# Designing a minibinder for a putative protease/amidase

The target is a putative intracellular protease/amidase from Actinomycetes, possibly a single domain of it.

Target sequence: MRPGRGARSPRSPQLESPLVLADIDTAAYDAVFYPGGHGPMEDLASDADSARVITETLAADKPVALVCHGPAALVATSDAPGGPPFAGRRLTAFTNAEETQGGLAAKAPWLLQDRLRELGADFVEAEPWGPHVVVDGRLLTGQNPASSLPLAQELSAALR

Starting binder: VIRTRNVFVVVVYDDDDDDGDDYRESMYEIRQLIKALDGDDDDEVRVDVSPSPTPNGNIQLLFTITVTYYR

The two are predicted to dock like this:
Amino acid sequence: MRPGRGARSPRSPQLESPLVLADIDTAAYDAVFYPGGHGPMEDLASDADSARVITETLAADKPVALVCHGPAALVATSDAPGGPPFAGRRLTAFTNAEETQGGLAAKAPWLLQDRLRELGADFVEAEPWGPHVVVDGRLLTGQNPASSLPLAQELSAALR
Amino acid sequence: VIRTRNVFVVVVYDDDDDDGDDYRESMYEIRQLIKALDGDDDDEVRVDVSPSPTPNGNIQLLFTITVTYYR
């Protein structure tokens, strides 16, 4: 049995009953959070199970918060009936400027800012590496890792 | 009055990343989330983690963060 107090770190992968995205019941959750790193660009951008979690959560009027490269998960919702739920909505994510300054723009197979704009997002860009959060209804986005705490504060406020 | 909120978190990182930069970034961002959720001394945060592989050979970590607000 896990302690009922503040276990703040992930444990080793020795778990008894691993969950997968296909089995997640969104009715059991009040919000979803997608952190960054480049994994979302590779796996989540085309993951139908992740897209289901995002679309169901937004449809239930619950917050979806994504930061840095986490908004790549929104790309998978482009195949939803009626198109991506973020079309025409204000959001931010890791920018082309930040990819360039980080030295990865020429090596990446695609650029997140460009892809989100192509899919109809009203992309809101601020200065590279500075904290920047965009809130549009239940869609909460942060531009980069420096945006993590202010994004989390918006999410916390939405949950209270 | 006791209220609970459950936040579902999805992490994907490349376990072939020798520097571990993606994992460290994800964990930093999750730490900021936990910090914001655990605002008052009376609040309580629990974290449950379920790892699984992805089709691309990366690692997916699924977190359930449960926040309990006392009063």

All structures and binding outcomes here are computed predictions, not measurements.

## 1. E29R

How does the E29R variant stack up against the starting design on binding?

Prediction: Roughly level, so it is not kept. In the binder's helix, E29 packs against target P35, V67 and S148 and hydrogen-bonds to the G36 backbone. Arginine bonds to the P35 backbone instead and reaches C68 and P145, while binder E25 and S26 lose contacts. Gains and losses may cancel.

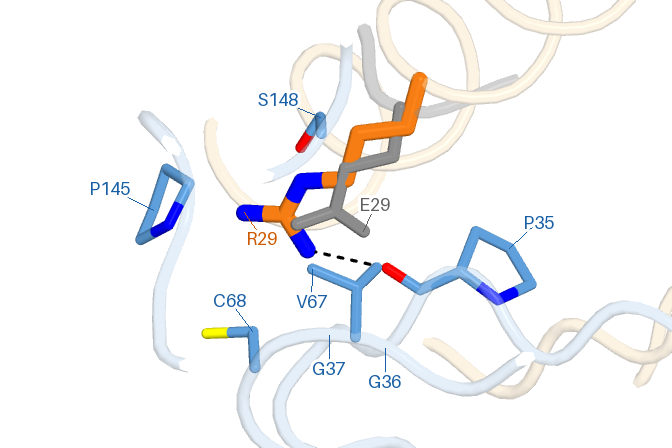
E29R near target P35, G36 and S148, with the old side chain gray, the new one orange and target residues blue. Here and below, any dashes link polar atoms that lie close in one sampled model; the text goes by what most predictions agree on, which may be fewer bonds.

## 2. E29D

A basic question: what does E29D do to affinity?

Prediction: It raises it, and this becomes the running best. The shorter acid keeps the bond to target G36, adds one to the S148 hydroxyl and touches F33. Binder Y28 and L33 also gain packing. A carboxylate suits these hydrogen-bond donors, though the contacts do not single out the cause.

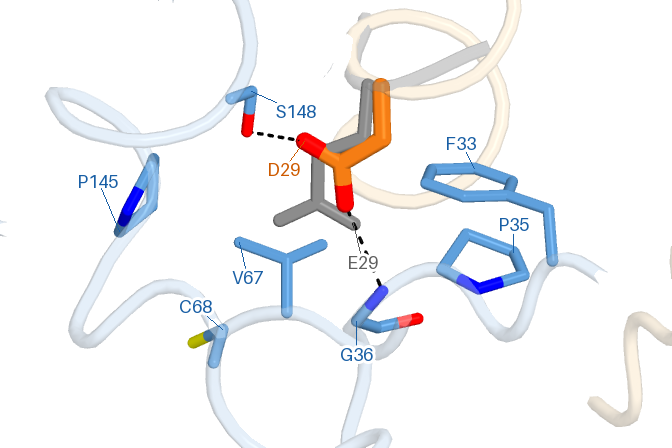
E29D among target F33, P35, G36 and S148.

## 3. D22N, E25R, D40F

Would D22N, E25R and D40F make the binder better?

Prediction: Probably not; it looks unchanged. In the helix, N22 loses the hydrogen bond to the target H38 side chain, and R25 only grazes G37. In a binder loop, F40 gives up the salt bridge to target R160. These acids appear dispensable, at least in this combination, and the running best stays.

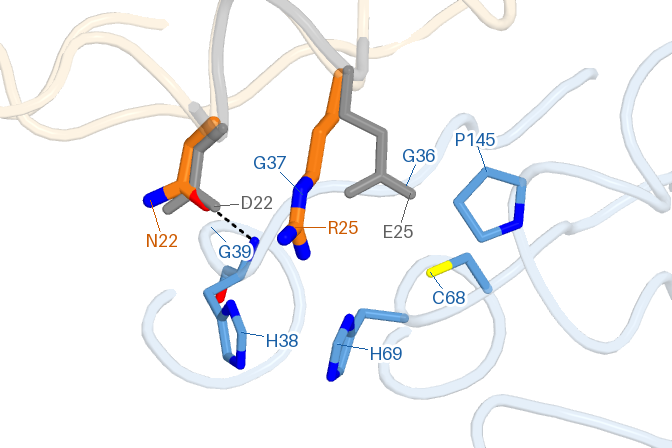
D22N and E25R beside target G37, H38 and P145.

## 4. R5K, D29N, L33I

Do R5K, D29N and L33I improve binding, or are they a liability?

Prediction: A serious liability. On the binder's first strand, lysine loses arginine's packing and hydrogen bond with target L159. N29 keeps the S148 bond but trades the G36 backbone for that of P35, while I33 retains leucine's partners. No single change can be blamed.

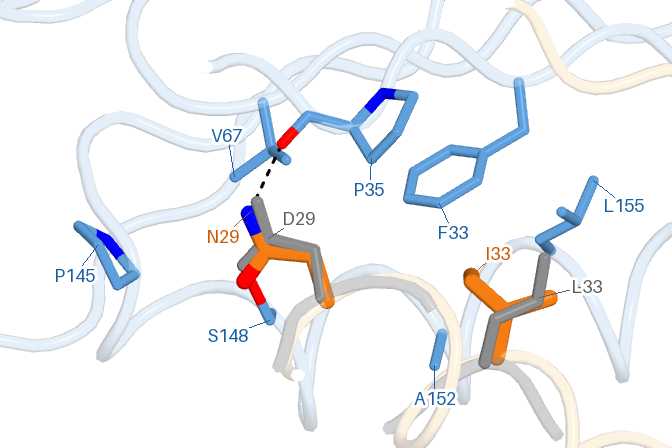
D29N and L33I near target F33, P35, S148 and A152.

## 5. N6T

How does N6T compare with the running best?

Prediction: It falls behind. Binder N6 pairs its backbone with target D30 and A31 and also hydrogen-bonds to the A28 backbone. Threonine preserves the pairing but loses the A28 bond, perhaps because it is too short. Binder T64 also loses its bond to target Y29.

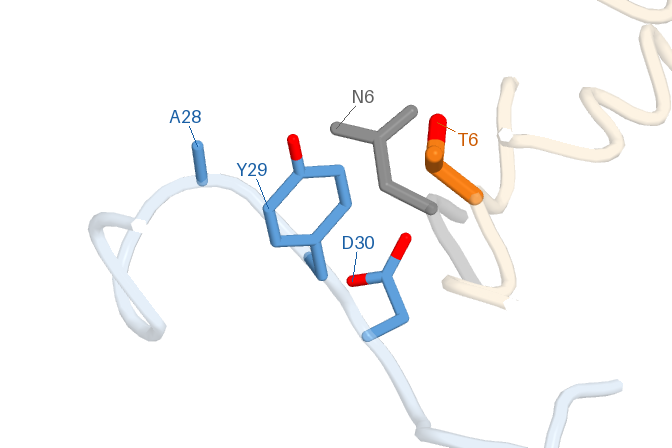
N6T beside target A28, Y29 and D30.

## 6. I30W

What does I30W do to affinity for the target?

Prediction: It reduces it. I30, in the binder's helix, rests on target P35. Tryptophan finds no lasting contact, and binder S26 slips off P35 too. The ring is probably too bulky for this spot.

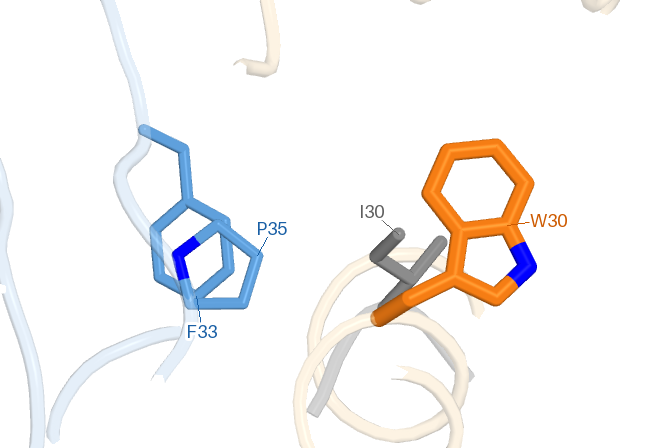
I30W near target F33 and P35.

## 7. F8L, D29Q, D40E

Would F8L, D29Q and D40E make a better binder?

Prediction: Probably not; it looks level, and the running best stands. On the first strand, leucine keeps target I24, Y29 and V32 but loses L21 and V53. Binder V10 picks up L21, possibly compensating. Q29 retains the G36 bond without the one to S148, so that bond seems not to be essential. E40 loses target R160.

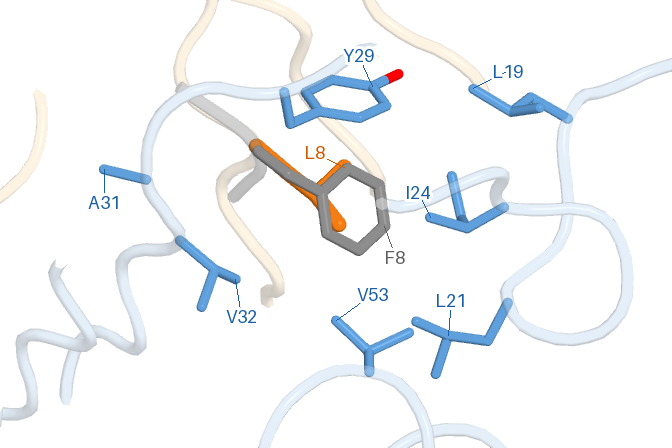
F8L among target L21, I24, Y29, V32 and V53.

## 8. V7L, Q32M, S50T

Are V7L, Q32M and S50T a help or a liability?

Prediction: A liability. L7 extends beyond target A31 to L155 and L159, but its binder neighbors N6 and F8 lose A28 and L21. M32 keeps glutamine's partners, while T50, on the second strand, loses serine's bond to the target L19 backbone. The extra hydrophobic contact may not repay these losses.

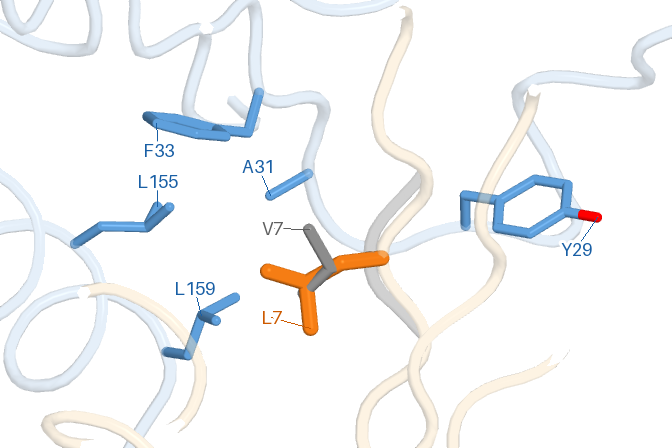
V7L near target A31, L155 and L159.

## 9. Q32W, S50W, Q60A

How does a variant with Q32W, S50W and Q60A stack up?

Prediction: Behind the running best. W32 gains no new partners. W50 reaches target P13 and Q14 but gives up P18 and the L19 hydrogen bond, and A60, on the third strand, no longer reaches L21. Binder D14 also approaches target E42, a possible repulsion. Any of these could contribute.

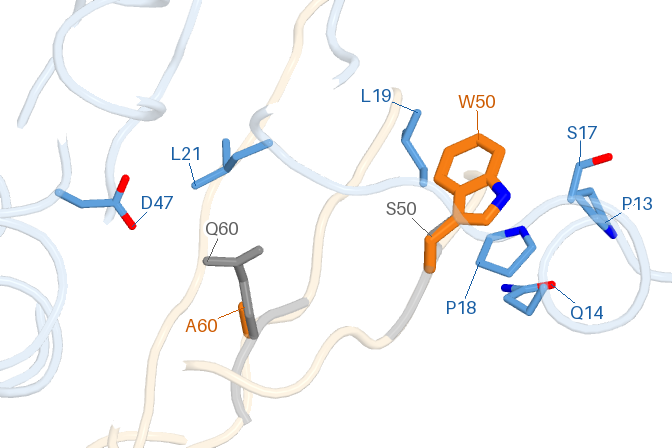
S50W and Q60A near target P13, Q14, L19 and L21.

## 10. F8L, D40E, L62A

What happens to affinity with F8L, D40E and L62A?

Prediction: It drops sharply. L8 and E40 lose the same contacts as in variant 7. On the third strand, L62 covers target L19, V20 and L21, whereas alanine reaches only L19. Shrinking both 8 and 62 plausibly leaves this hydrophobic patch underfilled, although variant 7 also differs at position 29.

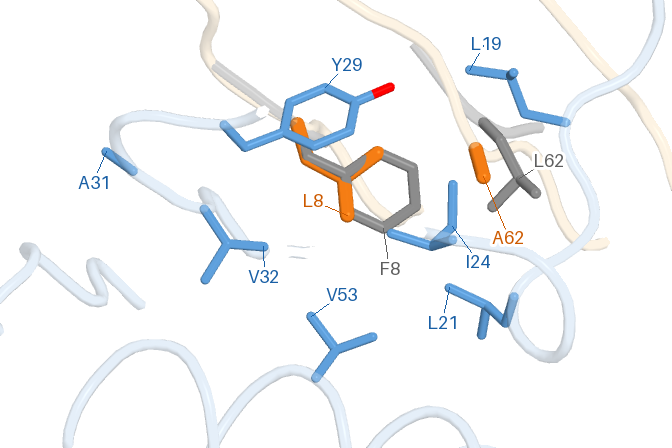
F8L and L62A near target L19, L21 and I24.

## 11. F8H, V10A, D22N

Would F8H, V10A and D22N improve the binder?

Prediction: Probably not; it looks far worse. Histidine puts a polar ring in a hydrophobic site and loses target L21 and V53. A10 loses valine's packing on Y34 and L44 and its backbone pairing with F33. N22 shifts toward the target G39 backbone. Since variant 3 tolerates D22N, the strand changes are the likelier cause.

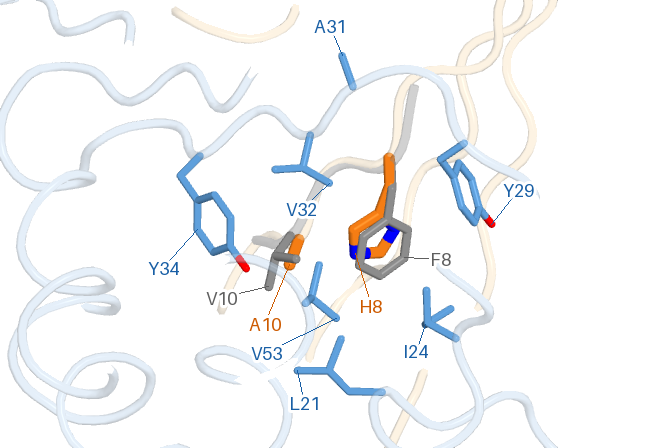
F8H and V10A near target L21, V32, Y34 and V53.

## 12. S26I

Does S26I improve binding, or is it a liability?

Prediction: It's a liability. Serine, in the helix, touches target P35 and hydrogen-bonds to the G36 backbone. Isoleucine cannot make that side-chain bond and merely brushes both, while binder I30 loses P35. This glycine-rich target loop seems to suit a small polar neighbor.

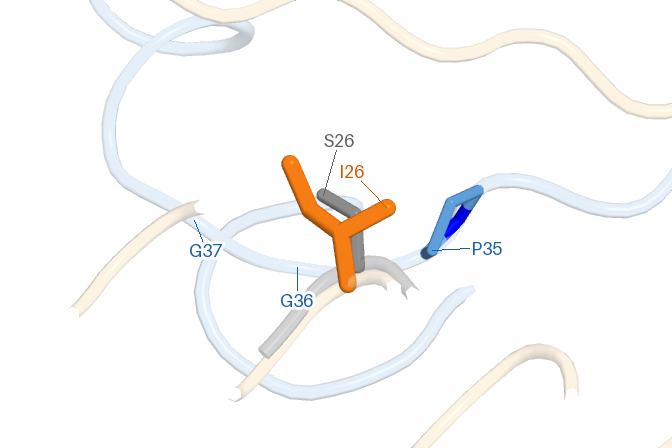
S26I beside target P35, G36 and G37.

## 13. V7I, D40E, T64L

Where do V7I, D40E and T64L stand against the running best?

Prediction: Behind it. I7 adds target L159, but binder N6 and F8 lose contacts, as they do in variant 8. On the third strand, replacing threonine with leucine removes both the hydrogen bond and the packing with target Y29. E40 again loses R160. The changes' separate effects are unresolved.

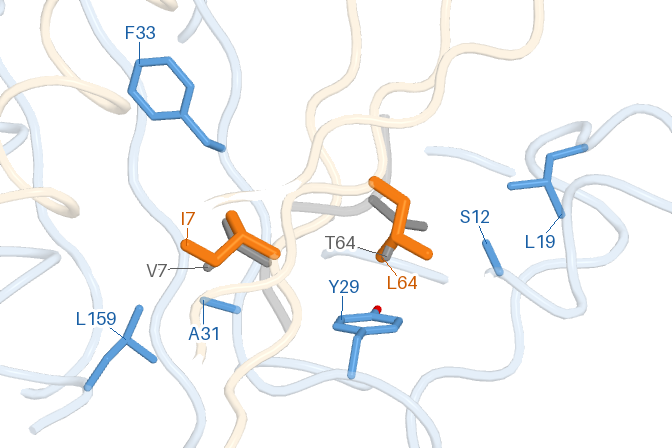
V7I and T64L near target Y29, A31 and L159.

## 14. V9W, D22Q, S50V

What do V9W, D22Q and S50V do to affinity?

Prediction: They reduce it greatly. W9 touches only valine's old partners, target F33 and P35. Q22 loses G37 and H38, and V50 has no hydroxyl for the L19 backbone. Binder V11 and E25 also lose packing, which could reflect crowding by tryptophan or the loss of anchoring at 22.

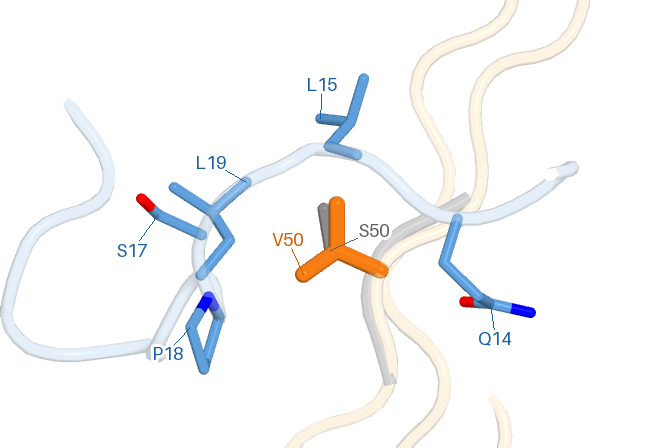
S50V beside target P18 and L19.

## 15. N6E

Would N6E make the binder better?

Prediction: Probably not; it looks worse. Like threonine, glutamate keeps the strand pairing but loses the bond to target A28, and binder F8 loses V53. A carboxylate cannot donate a hydrogen bond to a backbone carbonyl, which may explain the result.

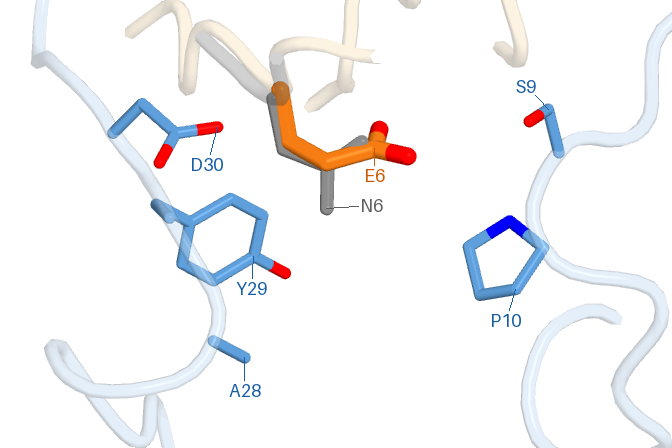
N6E beside target A28, Y29 and D30.

## 16. N6R, V9A, P51A

Do N6R, V9A and P51A help binding or hinder it?

Prediction: They help, and all three enter the running best. Arginine, a hydrogen-bond donor like asparagine, keeps the bond to target A28, though backbone pairing with A31 is lost. A9 releases target P35 but keeps F33, which binder I30 now touches too, perhaps using the freed space. A51, on the second strand, only skims target P18. The credit cannot be divided.

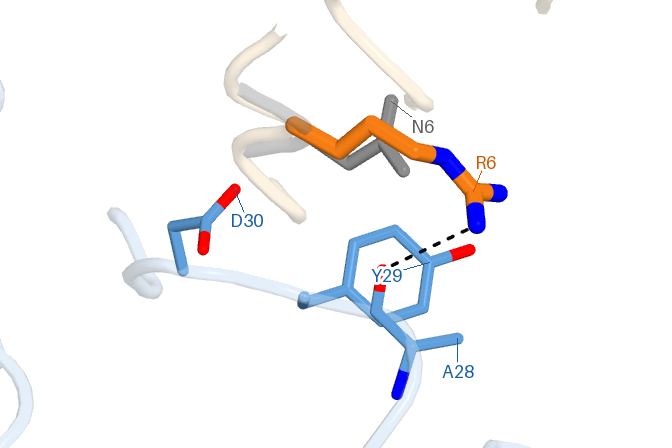
N6R beside target A28, Y29 and D30.

## 17. L33F

How does L33F stack up against the running best?

Prediction: Behind it. In the helix, leucine packs against target F33 and A152. Phenylalanine adds L155, but binder R5 loses its packing on L159 and E25 loses C68. The larger ring may nudge the binder out of position.

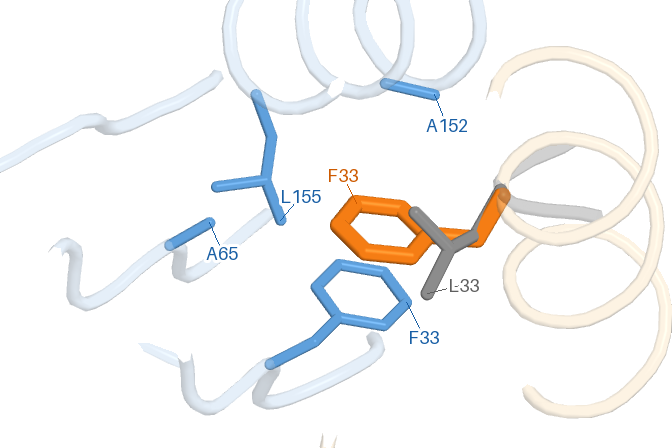
Binder L33F among target F33, A152 and L155.

## 18. Q32L

What does Q32L do to affinity?

Prediction: It leaves it about the same, and the change is not kept. Leucine lies against target S148 and L149 just as glutamine does, suggesting that the amide matters little. Some contacts elsewhere disappear without evident cost, including binder R6's bond to A28.

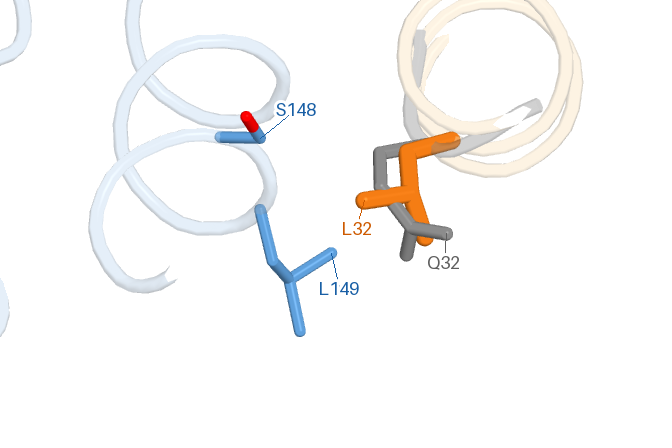
Q32L beside target S148 and L149.

## 19. D29G, N56F, L62M

Would D29G, N56F and L62M make the binder better?

Prediction: Probably not; it looks much worse. Glycine loses the bonds to target G36 and S148 and may destabilize the helix. In a binder loop, F56 gives up asparagine's hydrogen bonds to target E42 and D43. M62 trades target V20 and L21 for I24 and Y29. With several anchors disturbed together, none can be singled out.

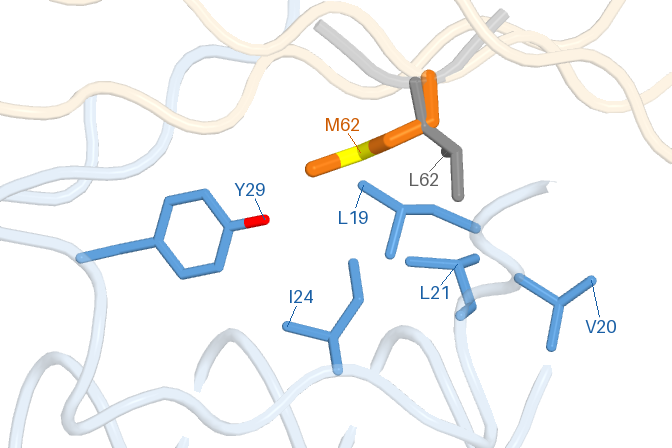
L62M near target L19, V20, L21, I24 and Y29.

## What this target wants

The best design overall is variant 16, which carries N6R, V9A, E29D and P51A and is predicted to bind better than the start.

Final binder: VIRTRRVFAVVVYDDDDDDGDDYRESMYDIRQLIKALDGDDDDEVRVDVSASPTPNGNIQLLFTITVTYYR

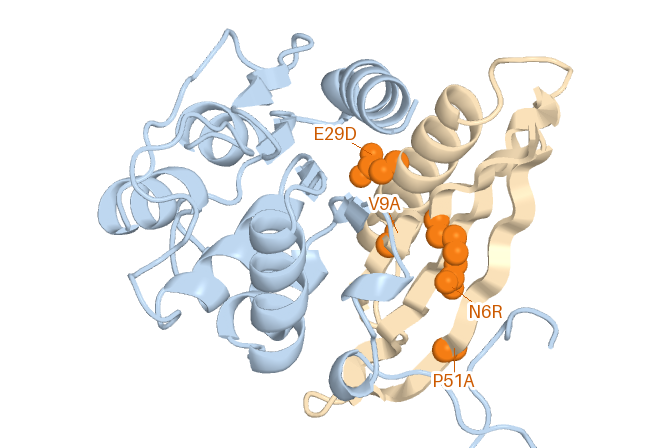
The final complex, with the target pale blue, the binder pale orange and side chains that differ from the start as orange spheres.

The predictions favor a first strand that pairs with the target backbone from D30 to F33. Binder F8, V10 and L62 supply hydrophobic packing on target L21, V32, Y34, L44 and their neighbors. Position 6 appears to prefer a donor that can reach target A28, such as asparagine or arginine, over threonine or glutamate. Alanine at 9 and 51 is favored as part of the combination with R6.

In the helix, they favor a small polar residue at 26, aspartate at 29 near target G36 and S148, and moderate aliphatic side chains at 30 and 33. Position 32 accepts glutamine or leucine, and the acids at 22, 25 and 40 appear replaceable in some combinations.

They also favor keeping R5, S50, N56 and T64, which hydrogen-bond to target L159, L19, E42/D43 and Y29 respectively, although these are changed only alongside other positions. Avoid extra bulk at 26, 30 and 33, and avoid shrinking several of the strands' hydrophobic side chains at 8, 10 and 62 together.